Interviewer: The target is a redoxin superfamily protein from Campylobacter, possibly a single domain of it: MKNLIFSLIFAFILIGCGNGSRHHMTLNDKNGFDTTYDTAKKELKIIGWDKPYMLFFFSTMCGACKSQVPIINELIKEYDGKIKIYGVMGDTTGYDGDIFTLKEKGISFMSTSAPKSVSYLSSVVGGVMGTPVTYIFDKNGKKIKQFLGLYPKSAFENELKLLLD

The starting minibinder is: SELERYKRLRDRAYRLIREAEERGIDDVDELFRYAKENFPDVYDYIVREAKKSHFLDKNPTVEQHLNFLEGYAEYLEYLVRELEQ

The two are predicted to dock like this:
Amino acid sequence: MKNLIFSLIFAFILIGCGNGSRHHMTLNDKNGFDTTYDTAKKELKIIGWDKPYMLFFFSTMCGACKSQVPIINELIKEYDGKIKIYGVMGDTTGYDGDIFTLKEKGISFMSTSAPKSVSYLSSVVGGVMGTPVTYIFDKNGKKIKQFLGLYPKSAFENELKLLLD
Amino acid sequence: SELERYKRLRDRAYRLIREAEERGIDDVDELFRYAKENFPDVYDYIVREAKKSHFLDKNPTVEQHLNFLEGYAEYLEYLVRELEQ
């Protein structure tokens, strides 16, 4: 009977390890956000959010990122309650510097900049080399679209309308 | 035409990605030489467009470069769709 008990305990441990760890991320929101990543399905799920969402990768010395932010903010207003957008600052300068960068770029949406969090999210999307880049995920956490560089609002709307239909 | 130029660049960008993967190119300098020699049109376009991006890594891997190139192939597809409407 000992061997059966060890096998059951071992199986439960492996189930937890097989689905990846829960990742808590914060910067400018005291609660932050949590994700899980299913490596087999390539699905990034936001804990507590079961609708489409976007990841916006940006950096400190990025003029095109600053130009993209007003468009992102318009989408947040237009799709209030229907999507969320999470910022990923790829080049942390420490907490105070990162908060300054968010303000300077006009970013008020929930973001993260911790190197481990950035590395984790970057690997999920296939490795972010340059910014800006925006990713749209469906309600199941499947990556459906990549927008590398500066895009007009209509490009995002075309994809979001299909998802929210 | 502009539409035909974007279609050609898109298709050749995907072909460069495929050929780099098939050849097992794992050195960044080799990737750039291969692209410049065999896909000079794509190379010139990407070099110009990449100036608008801020790079997060001093030494990106070949895989990261190919993912970045795929992003521009997708942007070219967006431009093609816009011109075909």

Where do they meet?

Designer: A binder loop lies against the target's loops, with binder His54 by target Met61, Cys62 and Thr131, and several binder side chains around target Met129. The binder's fourth helix runs past target Gln146, Leu148 and Tyr151. All structures and binding effects here are computed, and only experiments could confirm them.

Interviewer: What does Pro60Ala do?

Designer: It is predicted to destabilize the complex. The loop proline rests against target Met129, which alanine hardly reaches. The binder shifts, and despite new contacts elsewhere, His54 loses its packing on target Met61 and Cys62 and a backbone hydrogen bond with Thr131. The proline may help hold the loop's shape.

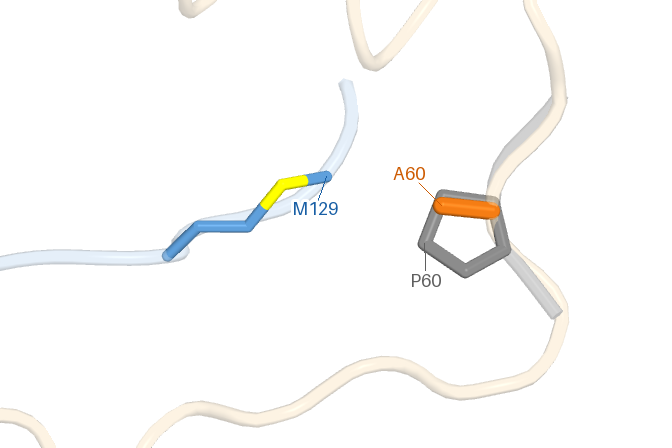
Pro60Ala by target Met129, with the old binder laid onto the new pose; the old side chain is gray, the new one orange and target residues blue. Throughout, dashed lines are the polar contacts of just the one model drawn; the text goes by what most predictions agree on, which may be fewer bonds.

Interviewer: And Ser53Arg, in the same loop?

Designer: Predicted binding is reduced. Serine only grazes target Thr131, and arginine merely adds glancing contact with Leu148 and Gly149. Binder His54 also loses a backbone hydrogen bond to Thr131. A charged group probably gains little on this uncharged patch.

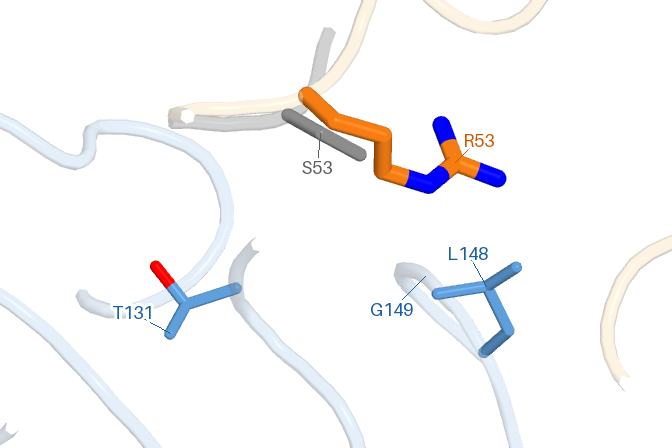
Ser53Arg with target Thr131, Leu148 and Gly149.

Interviewer: What about Gln64Asn, in the fourth helix?

Designer: Predicted binding is essentially unchanged, so Gln64 stays. Glutamine brushes target Val128 and Met129, while the shorter amide packs on Met129 and hydrogen-bonds to the Gly126 backbone. Binder His54 again loses a bond to Thr131, which may offset those gains.

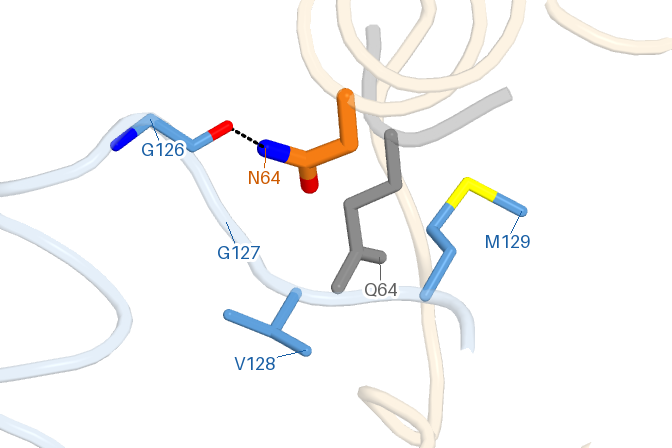
Gln64Asn beside target residues Gly126 to Met129.

Interviewer: How does Leu56Ile fare?

Designer: The complex is predicted to be less stable. Isoleucine keeps leucine's packing on target Gly90 and Thr131 and adds Phe57 and Val128, but its backbone hydrogen bond moves from Met129 to Val128. Binder Asp57 gains hydrogen bonds, while binder Tyr78 leaves target Ala155. Branching nearer the backbone may push the loop into a less favorable alignment.

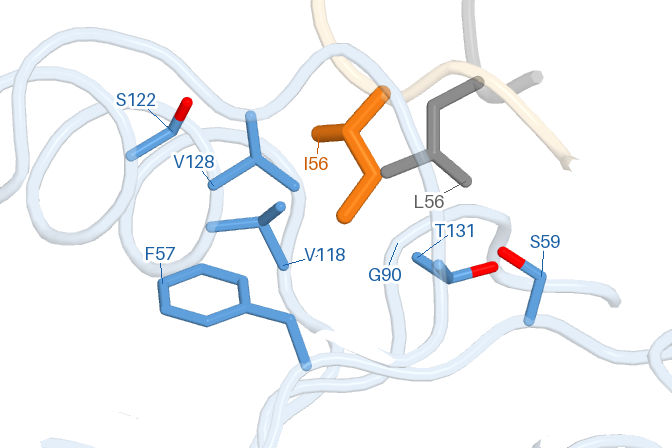
Leu56Ile among target Phe57, Gly90, Val128 and Thr131.

Interviewer: What happens with Tyr78Val?

Designer: It is predicted to destabilize the complex greatly. The tyrosine, late in the fourth helix, lies against target Tyr151, Pro152 and Ala155. With valine there is no reliable binding arrangement to inspect, but a small branched side chain is unlikely to cover that surface as a ring does.

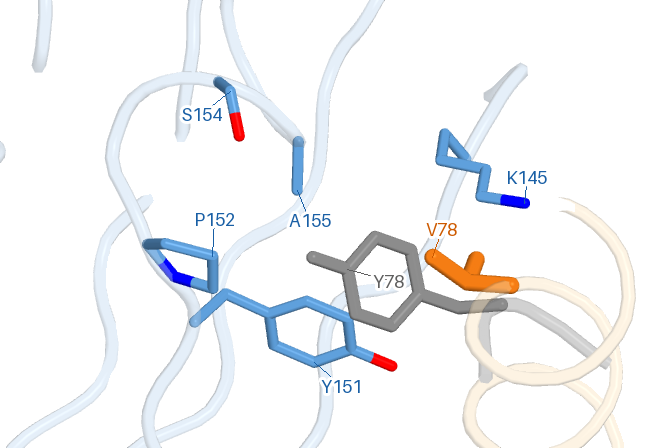
Tyr78Val laid onto the earlier design's pose, near target Tyr151, Pro152 and Ala155.

Interviewer: And Pro60Leu?

Designer: Predicted binding drops sharply. Leucine keeps proline's contact with target Met129 and adds Gly127, yet binder His54 and Leu56 lose their backbone hydrogen bonds with target Thr131 and Met129. I infer that hydrophobic bulk cannot replace the constraint proline places on the loop.

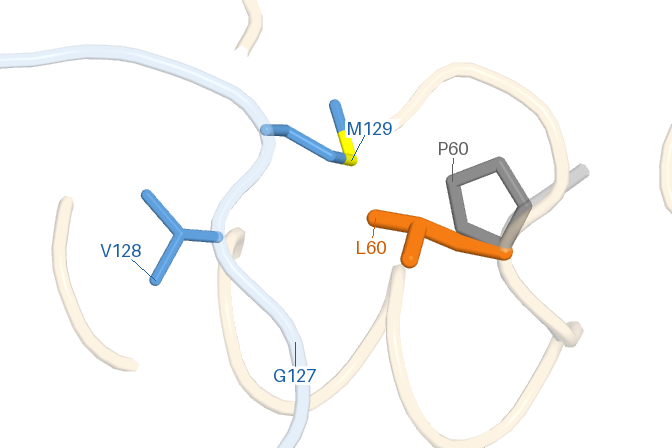
Pro60Leu by target Gly127, Val128 and Met129, with the old binder laid onto the new pose.

Interviewer: What does Phe55Gln do?

Designer: This mutation reduces predicted binding. The loop phenylalanine packs against target Met129, whereas glutamine only skims Met129 and Gly130, and binder His54 loses a backbone bond to Thr131. Methionine's nonpolar, sulfur-containing side chain probably pairs better with an aromatic face than with an amide.

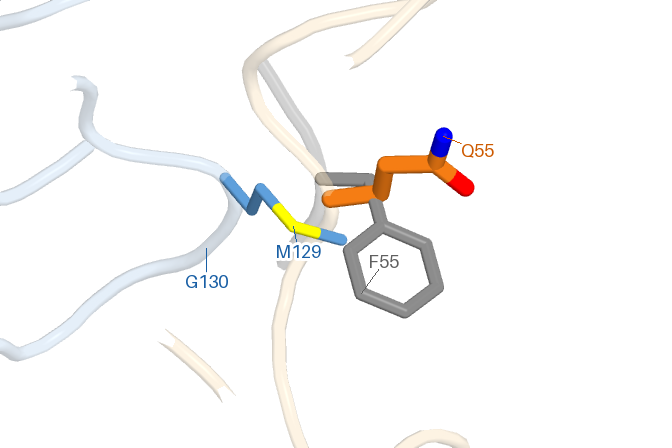
Phe55Gln with target Met129 and Gly130.

Interviewer: How about Glu74Ser, in the fourth helix?

Designer: Predicted binding is greatly improved, and this variant becomes the parent. Glutamate hydrogen-bonds to target Gln146, while serine bonds to Lys145 and the Gln146 backbone. Binder Asn67 also gains packing on target Gly126 and hydrogen bonds with Val125 and Gln146. The small hydroxyl side chain may let the helix settle more snugly against the target's strand.

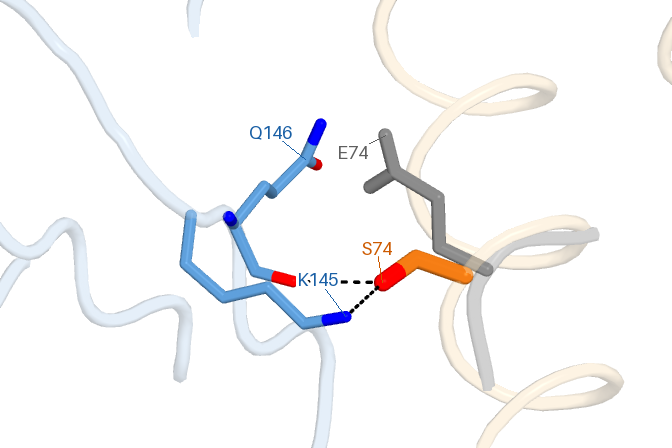
Glu74Ser with target Lys145 and Gln146.

Interviewer: With Ser74 in place, what does Phe68Leu do?

Designer: It is predicted to destabilize the complex. From the fourth helix, both side chains reach target Met129 and Leu148, so the contacts at this position don't explain it. Leucine may fill the space less fully. Farther off, binder His54 loses its packing on target Cys62 and a backbone bond to Thr131.

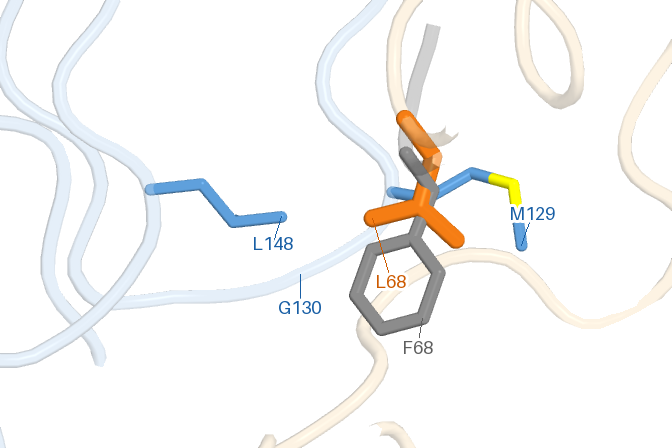
Phe68Leu with target Met129, Gly130 and Leu148.

Interviewer: And Tyr78Phe?

Designer: Predicted binding is reduced. Phenylalanine covers target Tyr151, Pro152 and Ala155 just as tyrosine does. Binder Tyr75 gains a backbone hydrogen bond to Tyr151, and binder His54 loses contact with target Cys62. The hydroxyl seems to matter, though no contact shows why.

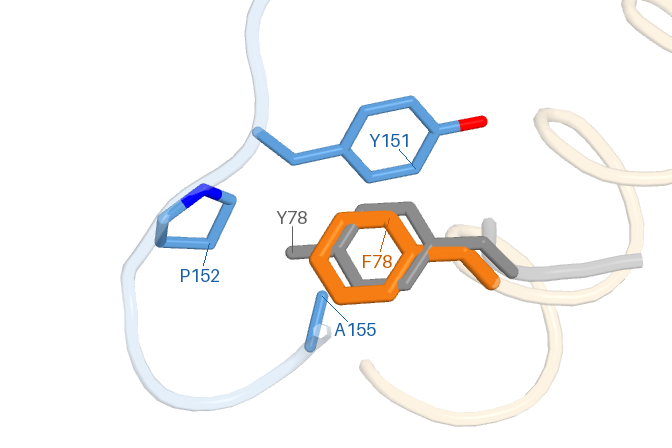
Tyr78Phe against target Tyr151, Pro152 and Ala155.

Interviewer: What comes of Leu56Pro?

Designer: A less stable complex is predicted. Leucine packs on target Gly90 and Thr131 and makes a backbone hydrogen bond with Met129. Proline, which has no backbone NH, gives these up and touches Val118. The binder shifts, with Phe55 moving onto target Phe57, Gly90 and Val118, while His54 parts from target Ser59, Met61 and Cys62. That displacement is a plausible cause.

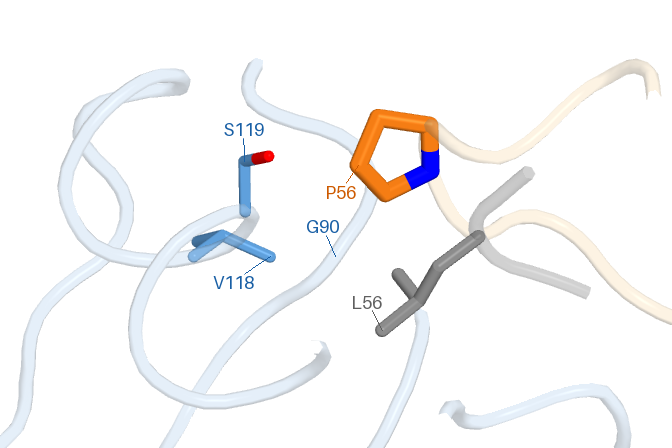
Leu56Pro near target Gly90, Val118 and Ser119, with the old binder laid onto the new pose.

Interviewer: What about Glu70Met?

Designer: Predicted binding is greatly reduced. This helix glutamate only lightly touches target Gln146, and the methionine variant has no dependable docked structure. So slight a contact doesn't account for the effect, although the position may need a polar side chain.

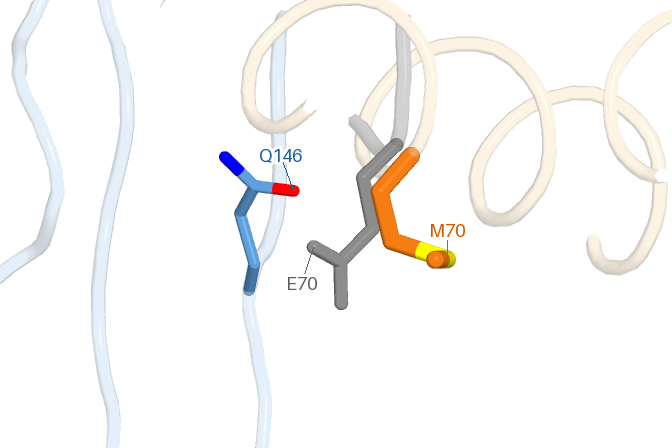
Glu70Met near target Gln146.

Interviewer: How does Pro60Glu fare?

Designer: It is predicted to destabilize the complex. Proline's packing on target Met129 disappears, and glutamate finds no lasting partner. Alanine, leucine and glutamate all fall short here, which suggests that the compact, rigid ring is what suits this loop.

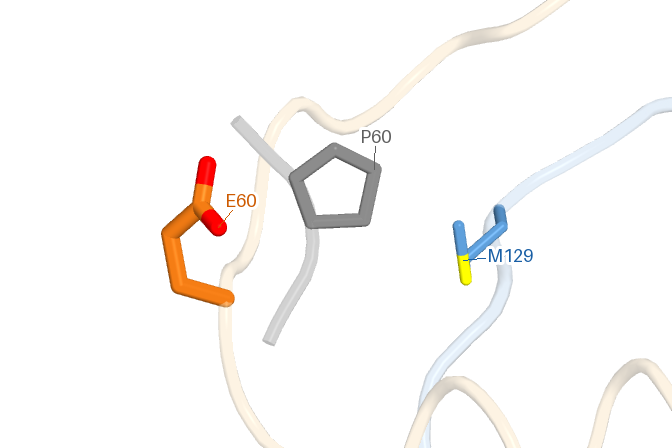
Pro60Glu near target Met129.

Interviewer: And Ser74Asp?

Designer: Predicted binding falls. Serine's hydrogen bonds to target Lys145 and Gln146 give way to faint contact with Gln146 and Tyr151, and binder Asn67 loses its backbone bond to Gln146. Despite the nearby lysine, both acidic residues trail serine, so a small neutral hydroxyl seems the better fit.

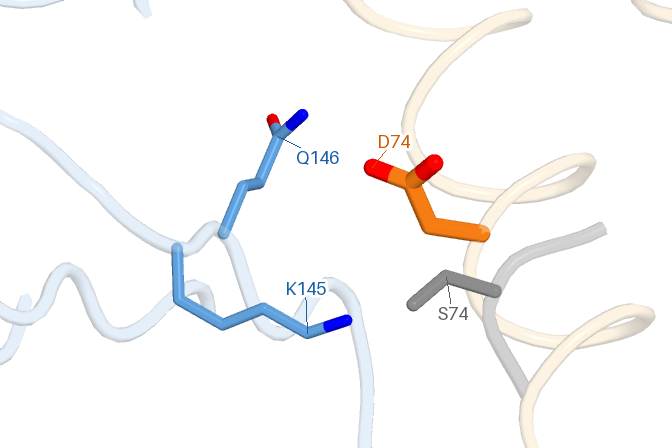
Ser74Asp with target Lys145 and Gln146.

Interviewer: What does Ser53Phe do?

Designer: It is predicted to stabilize the complex, so Phe53 joins Ser74 in the parent. Serine skims target Gly130, Thr131 and Leu148, whereas the ring packs on Leu148 and Gly149. Binder His54 adds packing on target Ser59, and binder Phe55 on Gly130, though Ser74 loses its bond to the Gln146 backbone. Given arginine's result, this patch appears to reward a nonpolar surface more than size alone.

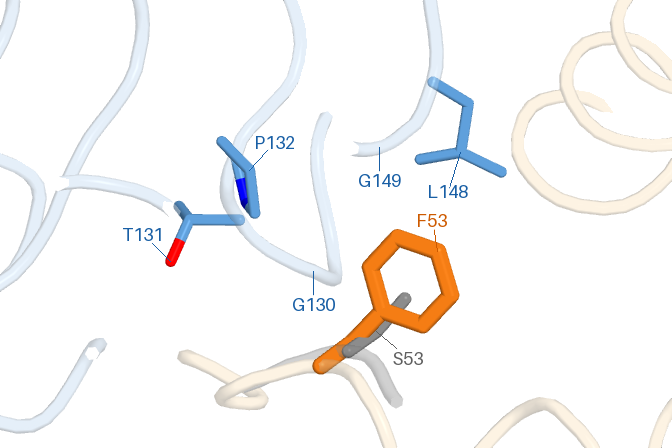
Ser53Phe with target Gly130, Thr131, Pro132, Leu148 and Gly149.

Interviewer: What does Leu56Pro do in this parent?

Designer: Predicted binding is about the same, and Leu56 is kept. Proline again gives up leucine's contacts with target Gly90, Thr131 and Met129, but now packs on Ser59 and Asp91, and binder His54 keeps its partners. Binder Phe68 gains target Gly130 as Gln64 loses Met129. The two parents differ only at position 53, so Phe53 may steady the loop enough to tolerate proline.

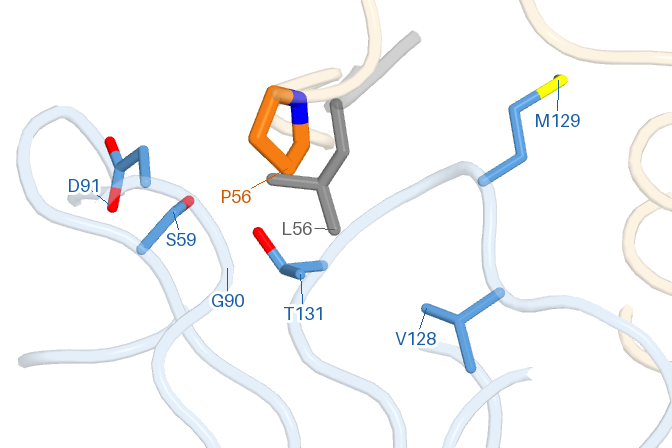
Leu56Pro among target Ser59, Gly90, Asp91, Met129 and Thr131.

Interviewer: And Tyr78Ile?

Designer: A large loss of stability is predicted for the complex. Isoleucine keeps target Tyr151 and adds Phe147, but lacks tyrosine's contact with Pro152 and Ala155. Binder Tyr72 also comes off target Leu148. As with valine, a branched aliphatic side chain seems a poor substitute for the broad ring.

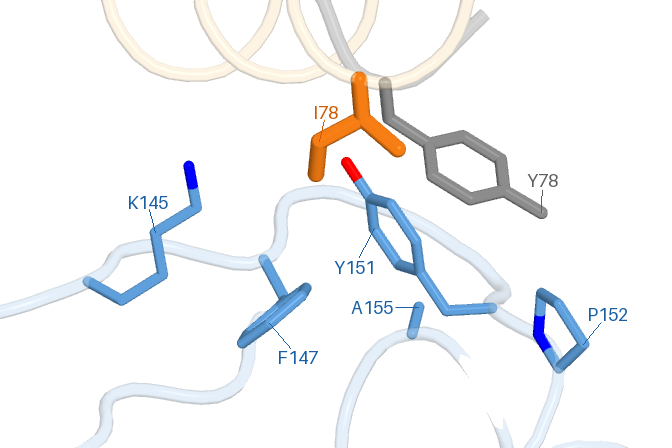
Tyr78Ile with target Phe147, Tyr151, Pro152 and Ala155.

Interviewer: Which design is best overall?

Designer: The one carrying Glu74Ser and Ser53Phe. Its predicted binding is greatly improved over the start, and its interface is modelled with confidence. Its sequence is: SELERYKRLRDRAYRLIREAEERGIDDVDELFRYAKENFPDVYDYIVREAKKFHFLDKNPTVEQHLNFLEGYASYLEYLVRELEQ

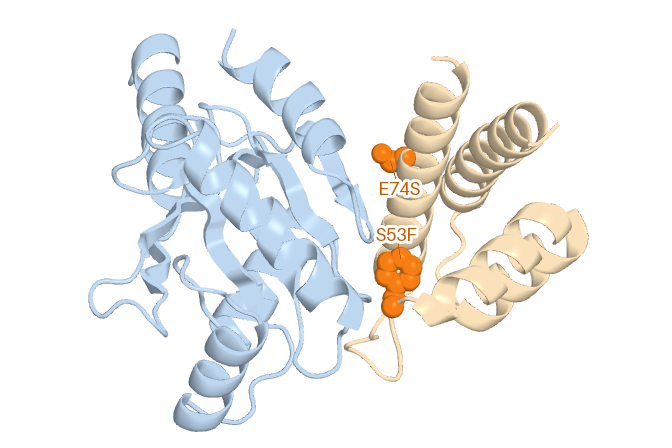
The whole final complex, with the target pale blue, the binder pale orange and the side chains that differ from the start as orange spheres.

Interviewer: So what does this target want from a binder?

Designer: The predictions favor a well-shaped loop with nonpolar side chains around target Met129 and Leu148. That means Phe53 on Leu148 and Gly149, and Phe55 and Pro60 on Met129. Binder His54 sits by target Ser59, Met61 and Cys62, and it and Leu56 make backbone hydrogen bonds with target Thr131 and Met129.

Along the helix, they favor aromatic rings, with Phe68 between target Met129 and Leu148, and Tyr78 across Tyr151, Pro152 and Ala155. Binder Asn67, Glu70 and the small, neutral Ser74 supply hydrogen bonds toward target Val125, Gly127, Lys145 and Gln146. Position 64 accepts either amide.

They disfavor arginine at binder position 53, glutamine at 55, isoleucine at 56, leucine at 68 and acids at 74, and proline at 56 is tolerated only alongside Phe53. Above all, they argue against replacing Pro60, putting methionine at 70, or trading Tyr78 for a branched aliphatic side chain.